# Tuning a minibinder against a GreA/GreB C-terminal domain protein

We start with a helical minibinder of 80 residues, which rests on its target mainly through its first helix. That target is a bacterial protein containing the C-terminal domain of transcription elongation factor GreA/GreB.

Here is the target: MTQLTTIYMTETGFDNLKALLARKKQEYADVRDHRQVAFEMSGDGWHDNPEFNRQQQLEANLNHTVKELTERLQHARPVNIDPSNRPTNHVAIGSLVSITRWNLNNDINDKGLVETWEIVGFDETDIKAAKIGYNAPLAKSIIGLQVGDVSEQLVLGTQAWEIEVTAIHSGS

And here is our starting design: MKLSEEYLDLLALAKGPEKARVAEENLEEAARRNPGASISSEELAEKLDEFLSEEVRRNSSEEVKELIKRFLERVIEENQ

Co-folded model of the target and the binder:
């Protein structure tokens, strides 16, 4: 069994990840340079050397980020989302889905919240654009469901939700 | 100081509970660090909601924490 699950990203997701990785690599190189300069100037201005310690922690965080992003890029597979040919038989990546969701902690008279989401690639959620990554809790709860299905209870912290799929749209 | 419950719910559902918790914690920390701030907690939460909707998708989870902190400090300072 592989330790890492295959992830699916759109072309835009790949471009964004590559740009983020390049930016983090440059930040890492810059921080390494500043840490080296601060070390070489040890004594003046750094009696307890808090700038050196701060840079060392920042460098470690950036190194972890670069490794994480590199690994993510290596395990990513492309997915194409075609608005003119969306999955409609069940909720899948690329589906345009209308739902009603209920907070089960609310009054039984709660009519729920009606939303429409496009299911997109890994971590590609854009709330303002009504796009939700397939790995997000809401999307995971409805992947594979058909119109009229209600998800299993989704517990997030102290909140519990149920989501009904009310429509799976064929167009943009 | 708090994001709206509806937005926190949405953030948890659409991006995960960790990102929702991080946003809430940063607002609370900003309120503690800036007790005399003239901007209301509701206005600060609205500005954070807008910021998160536009910026979070471009950055790693760790970078989002720092971006939120810096954003909140800037907004508070600009409204002194």
């Amino acid at each position: 069994m592989t330790q890492l699950t295959t992830i699916y990203m759109t072309e835009t997701g790949f471009d964004n990840l590559k740009a983020l990785l390049a930016r983090k690599k440059q930040e890492y190189a810059d921080v390494r340079d500043h840490r080296q300069v601060a070390f070489e100037m040890s004594g003046d201005g750094w009696h307890d050397n808090p700038e050196f310690n701060r840079q060392q922690q920042l460098e470690a965080n950036l190194n972890h980020t670069v490794k994480e992003l590199t690994e993510r890029l290596q395990h990513a597979r492309p997915v194409n989302i075609d608005p003119s040919n969306r999955p409609t038989n069940h909720v899948a990546i690329g589906s345009l889905v209308s739902i009603t969701r209920w907070n089960l902690n609310n009054d039984i008279n709660d009519k729920g919240l009606v939303e429409t989401w496009e299911i997109v690639g890994f971590d590609e959620t854009d709330i303002k654009a009504a796009k939700i990554g397939y790995n997000a809790p809401l999307a995971k709860s409805i992947i594979g469901l058909q119109v009229g299905d209600v998800s299993e209870q989704l517990v997030l912290g102290t909140q519990a939700w149920e989501i009904e799929v009310t429509a799976i749209h064929s167009g943009s | 100081m708090k994001l709206s419950e509806e937005y926190l719910d949405l953030l948890a559902l659409a991006k995960g509970p960790e990102k929702a918790r991080v946003a809430e914690e940063n607002l609370e920390e900003a309120a503690r660090r800036n007790p005399g701030a003239s901007i209301s907690s509701e206005e600060l939460a609205e500005k954070l909601d807008e910021f998160l909707s536009e910026e979070v998708r471009r950055n790693s989870s760790e970078e989002v924490k720092e971006l939120i902190k810096r954003f909140l400090e800037r907004v508070i300072e600009e409204n002194q």

The binder's L13 sits among the target's R101, L138, L156 and W161, and shares a backbone hydrogen bond with L138. Binder residues L10, A14 and K15 gather around target I127, while the A14 backbone hydrogen-bonds to target T125. Nearby, binder D9 meets target W161, and binder P17 meets target L156. Over in helix 4, binder E63 forms a salt bridge with target K24.

Every structure and binding effect here comes from calculation, not experiment. We compare each variant with the incumbent, the best design so far, and replacements are always in the binder.

## 1. L13Y and K15E

Together, L13Y and K15E are predicted to weaken binding greatly. The leucine occupied a largely hydrophobic pocket, and the lysine lay against target T125 and I127. This variant cannot be placed reliably, so we have no new contacts to read. Crowding by tyrosine and the charge reversal are both possible causes. We keep the starting design.

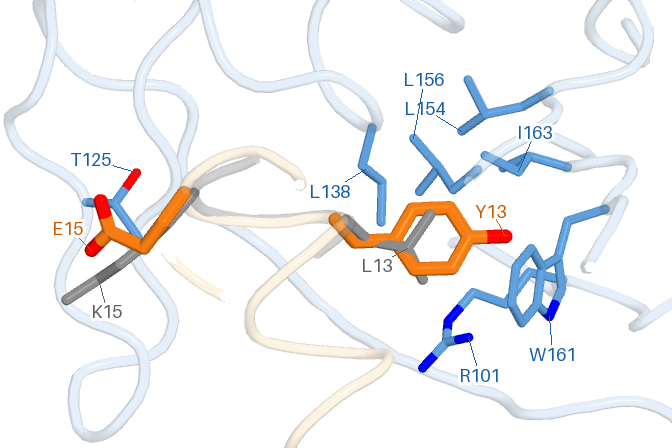
L13Y and K15E, with old side chains gray, new ones orange and target residues, including T125, L138 and W161, blue. Dashes in these pictures mark polar contacts in a single prediction; only those that persist from model to model count as bonds in the text.

## 2. L10F and E54L

Pairing L10F with E54L gives a predicted loss. Phenylalanine touches target W117 and I127 just as leucine did, but binder A14 loses target I132, so perhaps the ring displaces its neighbor. In helix 3, position 54 goes from no lasting contact to grazing target L20 and R23. We cannot separate the two effects.

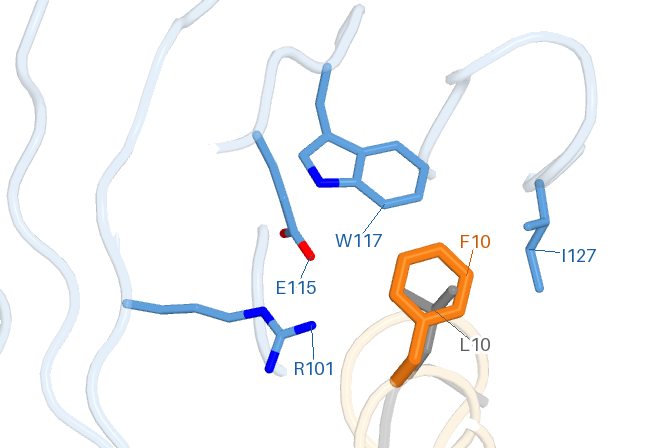
L10F beside target W117 and I127.

## 3. D9L and K19Y

The combination of D9L and K19Y is favored by the calculation. Leucine, like aspartate before it, lies against target W161, while position 19 in helix 2 holds no lasting contact either way. Elsewhere, binder S53 gains a hydrogen bond to target D126, and binder L13 loses touch with W161. The local contacts don't explain the gain, but both replacements go forward in the new incumbent.

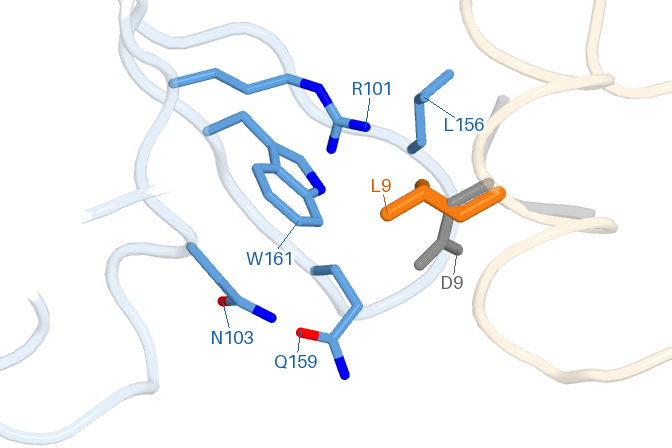
D9L near target N103, Q159 and W161.

## 4. L11Y and R57K

With L11Y and R57K, we get a large predicted loss. Both original residues were peripheral: L11 brushed target I127, and R57 brushed target T12 and N16. No dependable bound arrangement emerges, so the cause stays open. Notice that light contact is no guarantee that a position is safe to change.

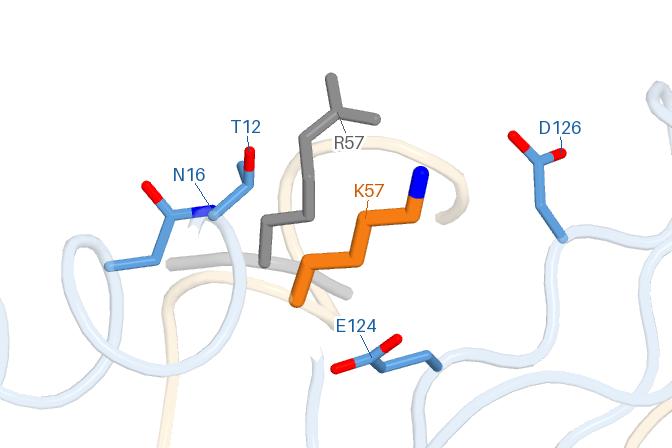
R57K, with the variant laid onto the earlier pose, near target T12, N16, E124 and D126.

## 5. L13M and D49R

L13M with D49R is computed to be strongly unfavorable. Methionine keeps leucine's pocket contacts and backbone hydrogen bond, and also reaches target W161. In helix 3, however, arginine gives up the contact that D49 made with target I127, and binder R58 loses its backbone hydrogen bond to target R23. That makes D49R the likelier cause, though this pair cannot prove it.

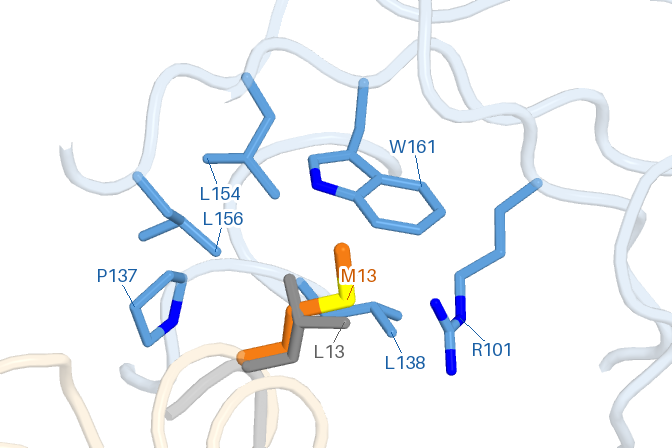
L13M among target R101, L138, L156 and W161.

## 6. S60G and E63Q

S60G and E63Q leave predicted binding about where it was. Glycine drops the loop serine's contact with target L69. Glutamine only grazes target T65, whereas glutamate had a salt bridge with target K24 and sat near the like-charged target E27. Removing an attraction and a repulsion together may roughly cancel. The incumbent stays.

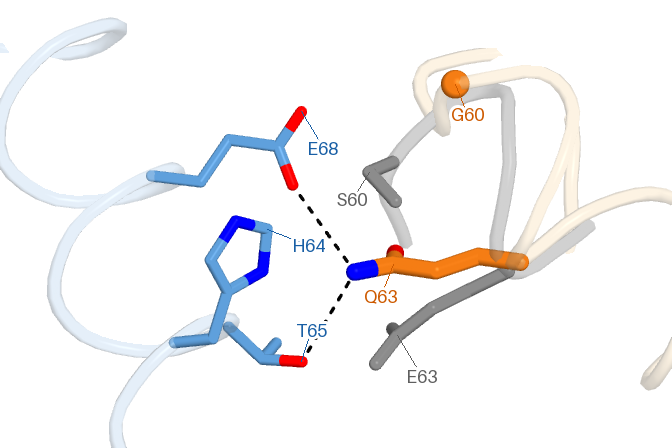
E63Q and S60G, with the old binder laid onto the new pose, near target H64, T65 and E68.

## 7. A14Y and R58G

Next come A14Y and R58G, which are disfavored by the calculation. Tyrosine keeps alanine's contacts, hydrogen-bonds to target R101 and E115, and reaches target W117 and L138. The backbone at position 58 trades target R23 for R72 and D123.

But the binder shifts: its L10 leaves target W117 and I127, and its E50 loses a salt bridge with target K128. The ring may be winning contacts at L10's expense, and glycine may also loosen helix 3.

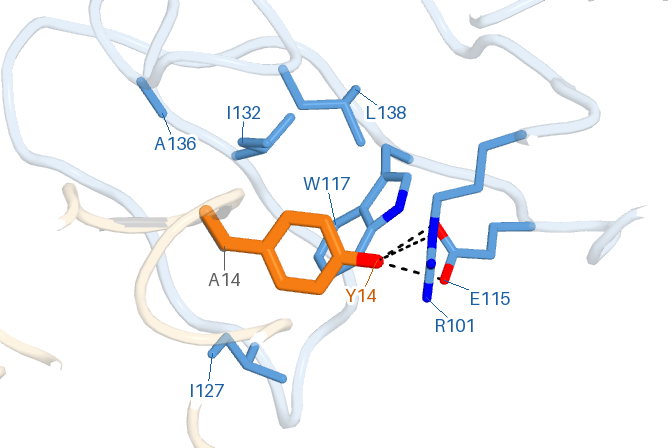
A14Y among target R101, E115, W117 and I127.

## 8. L9N and V56Y

L9N and V56Y are predicted to strengthen binding. Asparagine keeps leucine's contact with target W161. At position 56, valine touched only target E124, while tyrosine lies against both D123 and E124 and hydrogen-bonds to their backbone. Binder L13 also regains W161, and binder A14 reaches target W117.

Tyrosine's reach and polar tip plausibly suit this acidic loop, although we cannot credit either replacement alone. Both enter the incumbent.

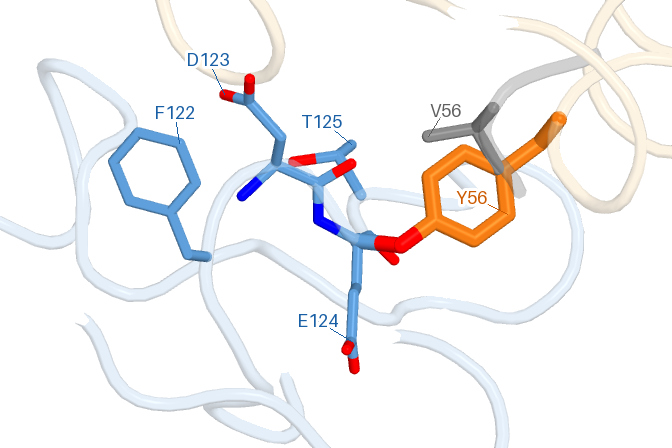
V56Y beside target F122, D123, E124 and T125.

## 9. L13F and R58P

For L13F with R58P, the predicted loss is large. Phenylalanine retains leucine's contacts and adds target L154. Proline loses the backbone hydrogen bond to target R23 and merely skims target D123. The binder moves, breaking the hydrogen bonds from its S53 and Y56 to target D126 and D123, and pulling its A14 off target W117. Proline may distort helix 3, or the ring may crowd the pocket.

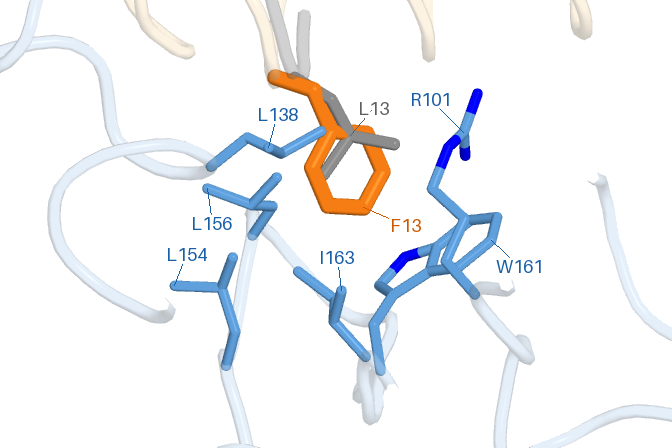
L13F among target L138, L154, L156 and W161.

## 10. N9D and L10V

N9D plus L10V is computed to be roughly neutral. Aspartate still meets target W161, and the smaller valine still meets target W117 and I127. We have now seen acidic, hydrophobic and neutral polar residues at position 9 with the same partner, which suggests a tolerant site. Neither replacement is kept.

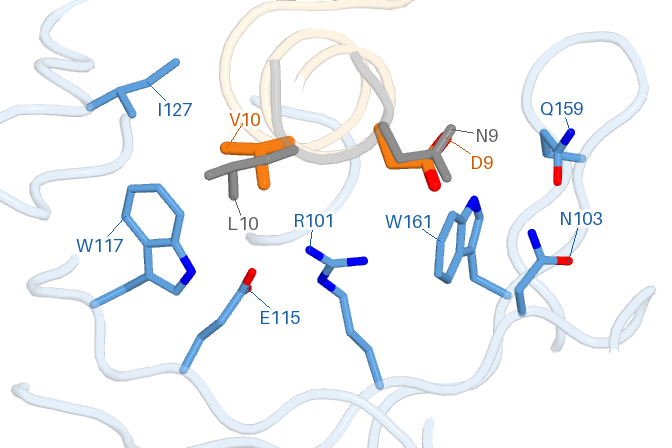
L10V and N9D near target W117, I127 and W161.

## 11. K15Y

K15Y, on its own, brings a large predicted gain. In the incumbent, lysine touched only target T125. Tyrosine lies against T125 and I127 and hydrogen-bonds to the I127 backbone. A reasonable reading is that a rigid ring covers this loop better than a flexible, charged chain, while still offering a polar partner.

The effects spread: binder E6, Y56 and R57 pick up target L113, T125 and E124, respectively. Binder A14 loses target W117, and Y56 loses its hydrogen bond to target D123. Here the credit belongs to one replacement, and we carry it forward.

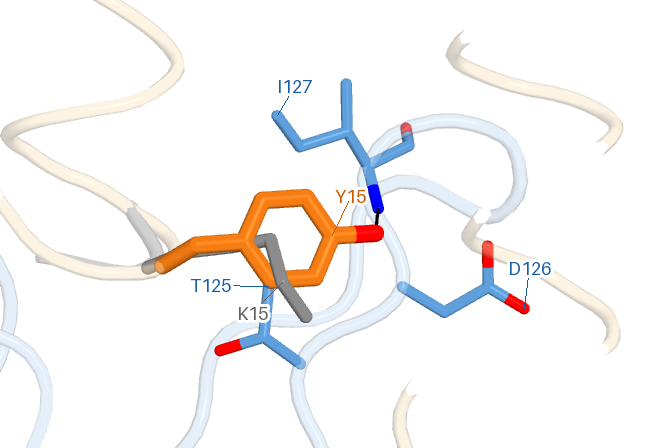
K15Y beside target T125, D126 and I127.

## 12. L13M

L13M now returns alone, and predicted binding is essentially unchanged. Methionine preserves leucine's pocket contacts and its backbone hydrogen bond with target L138. Binder N9 gains a hydrogen bond to target Q159, while binder P17 loses target L156. We keep leucine, but this tolerance points further toward D49R as the trouble in variant 5, bearing in mind that the background has changed.

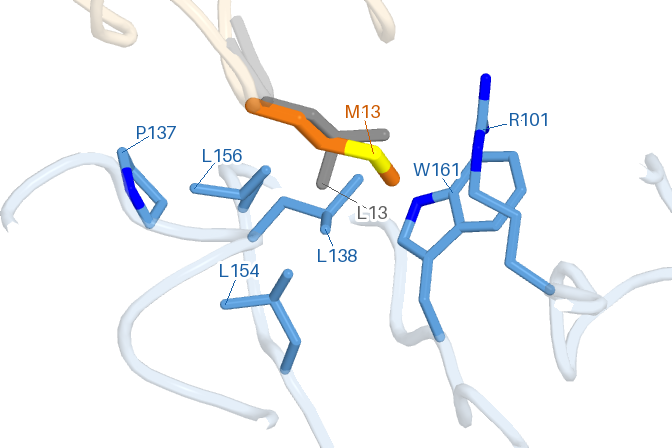
L13M surrounded by target R101, L138, L156 and W161.

## 13. N59R

N59R makes no appreciable difference in the calculation. The loop asparagine hydrogen-bonded to target R23, and arginine instead puts a positive charge beside it. Binder R57 gains contact with target D126, while binder D49 loses target I127. You might expect a penalty, and the contacts don't clearly explain its absence. The incumbent stands.

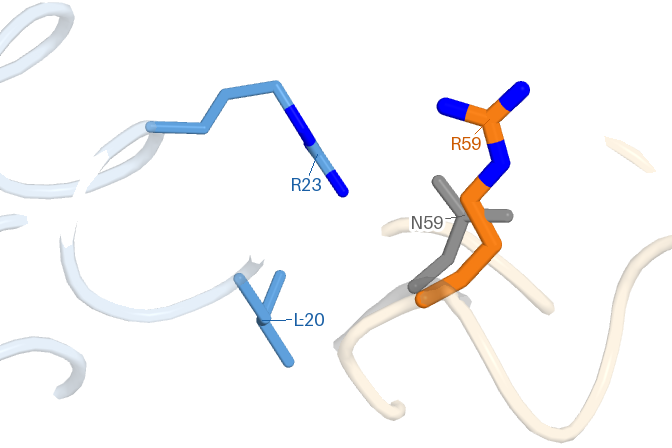
N59R near target L20 and R23.

## 14. A14Y and D49F

A14Y, this time with D49F, is predicted to weaken binding. Tyrosine again hydrogen-bonds to target R101 and E115, but now forfeits alanine's backbone hydrogen bond to target T125 and its contact with target I132. Phenylalanine fails to keep D49's contact with target I127.

Despite new contacts elsewhere, binder E6 leaves target L113, and binder L10 once more leaves target W117 and I127. Seeing L10 displaced in both A14Y variants suggests that position 14 needs to stay small.

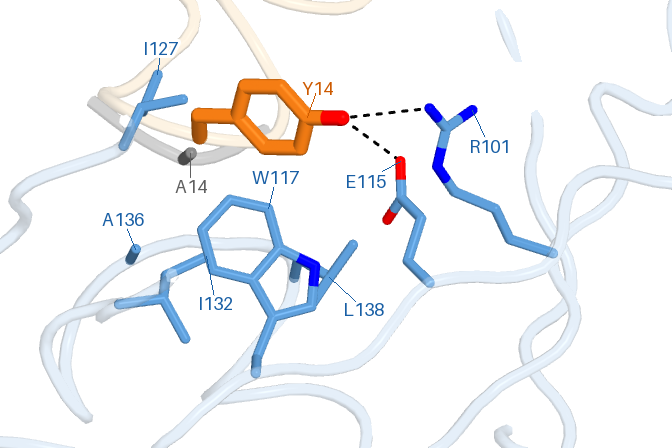
A14Y near target R101, E115, W117 and L138.

## 15. D49Y and S53N

The calculation disfavors the pair D49Y and S53N. Tyrosine keeps aspartate's contact with target I127 and adds K128. Asparagine keeps serine's hydrogen bond to target D126, but leans on D126 instead of K128.

The cost seems to fall on other binder residues: Y15 loses its hydrogen bond to target I127, Y56 leaves target T125, and R57 loses its salt bridge with target D126. Extra bulk here may disturb the fit around the loop.

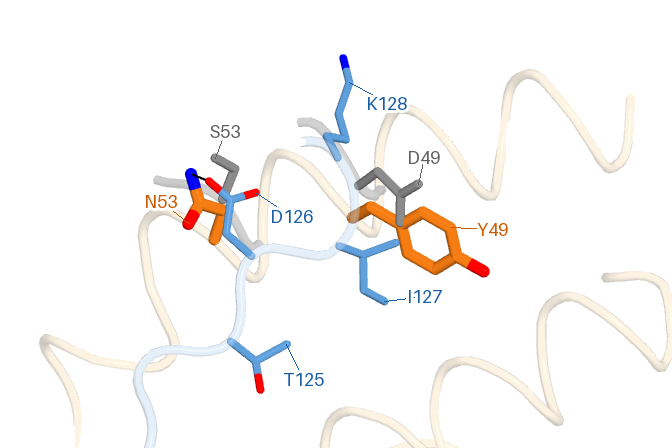
S53N and D49Y beside target D126, I127 and K128.

## 16. Y56R

Y56R is computed to be unfavorable. Tyrosine rested against target D123 and T125, whereas arginine offers a hydrogen bond to the D123 backbone. Binder R57 loses target E124 and its salt bridge with target D126, and binder D49 loses target I127. Although the loop is acidic, an aromatic surface appears to serve better here than another positive charge.

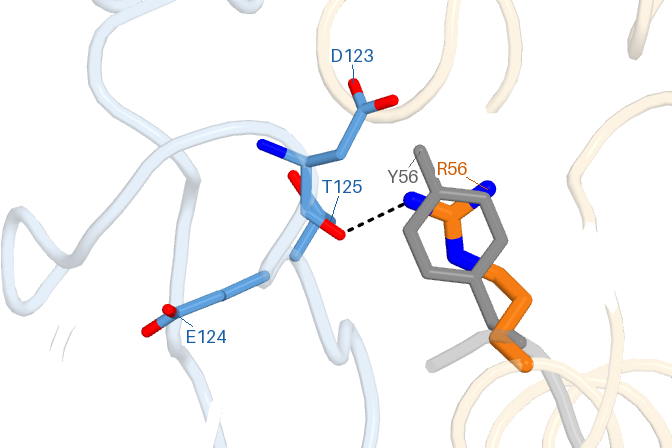
Y56R beside target D123, E124 and T125.

## The resulting design and what the target wants

The best design is variant 11, which differs from the start by D9N, K15Y, K19Y and V56Y. It is predicted to bind much more strongly, and its interface is modelled with confidence.

Here is its sequence: MKLSEEYLNLLALAYGPEYARVAEENLEEAARRNPGASISSEELAEKLDEFLSEEYRRNSSEEVKELIKRFLERVIEENQ

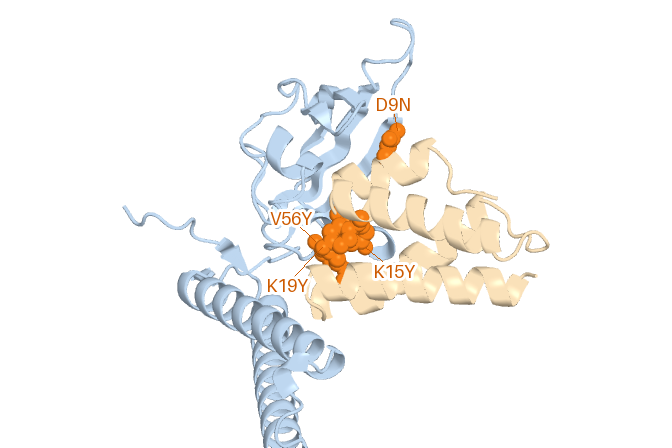
The whole final complex, with the target pale blue, the binder pale orange and side chains that differ from the start as orange spheres.

So what do the predictions favor? In binder helix 1, they favor aliphatic side chains: leucine or methionine at 13, in the pocket around target L138, and leucine or perhaps valine at 10, against target W117 and I127. Alanine suits position 14, while position 9 appears permissive.

They also favor holding the target's D123 to K128 loop with two binder helices. Tyrosine at 15 has the clearest support, followed by tyrosine at 56, with binder D49, S53 and R57 completing the grip. Binder R58, N59 and E63 add polar contacts around target R23 and K24, though 59 and 63 tolerate change.

The predictions argue against arginine at 56. On the less certain evidence of paired replacements, they also discourage aromatic rings at 10, 11, 13 and 14, bulky residues at 49, and glycine or proline at 58. Above all, they favor side chains that cover the target's loop while leaving the binder's L10 and L13 seated.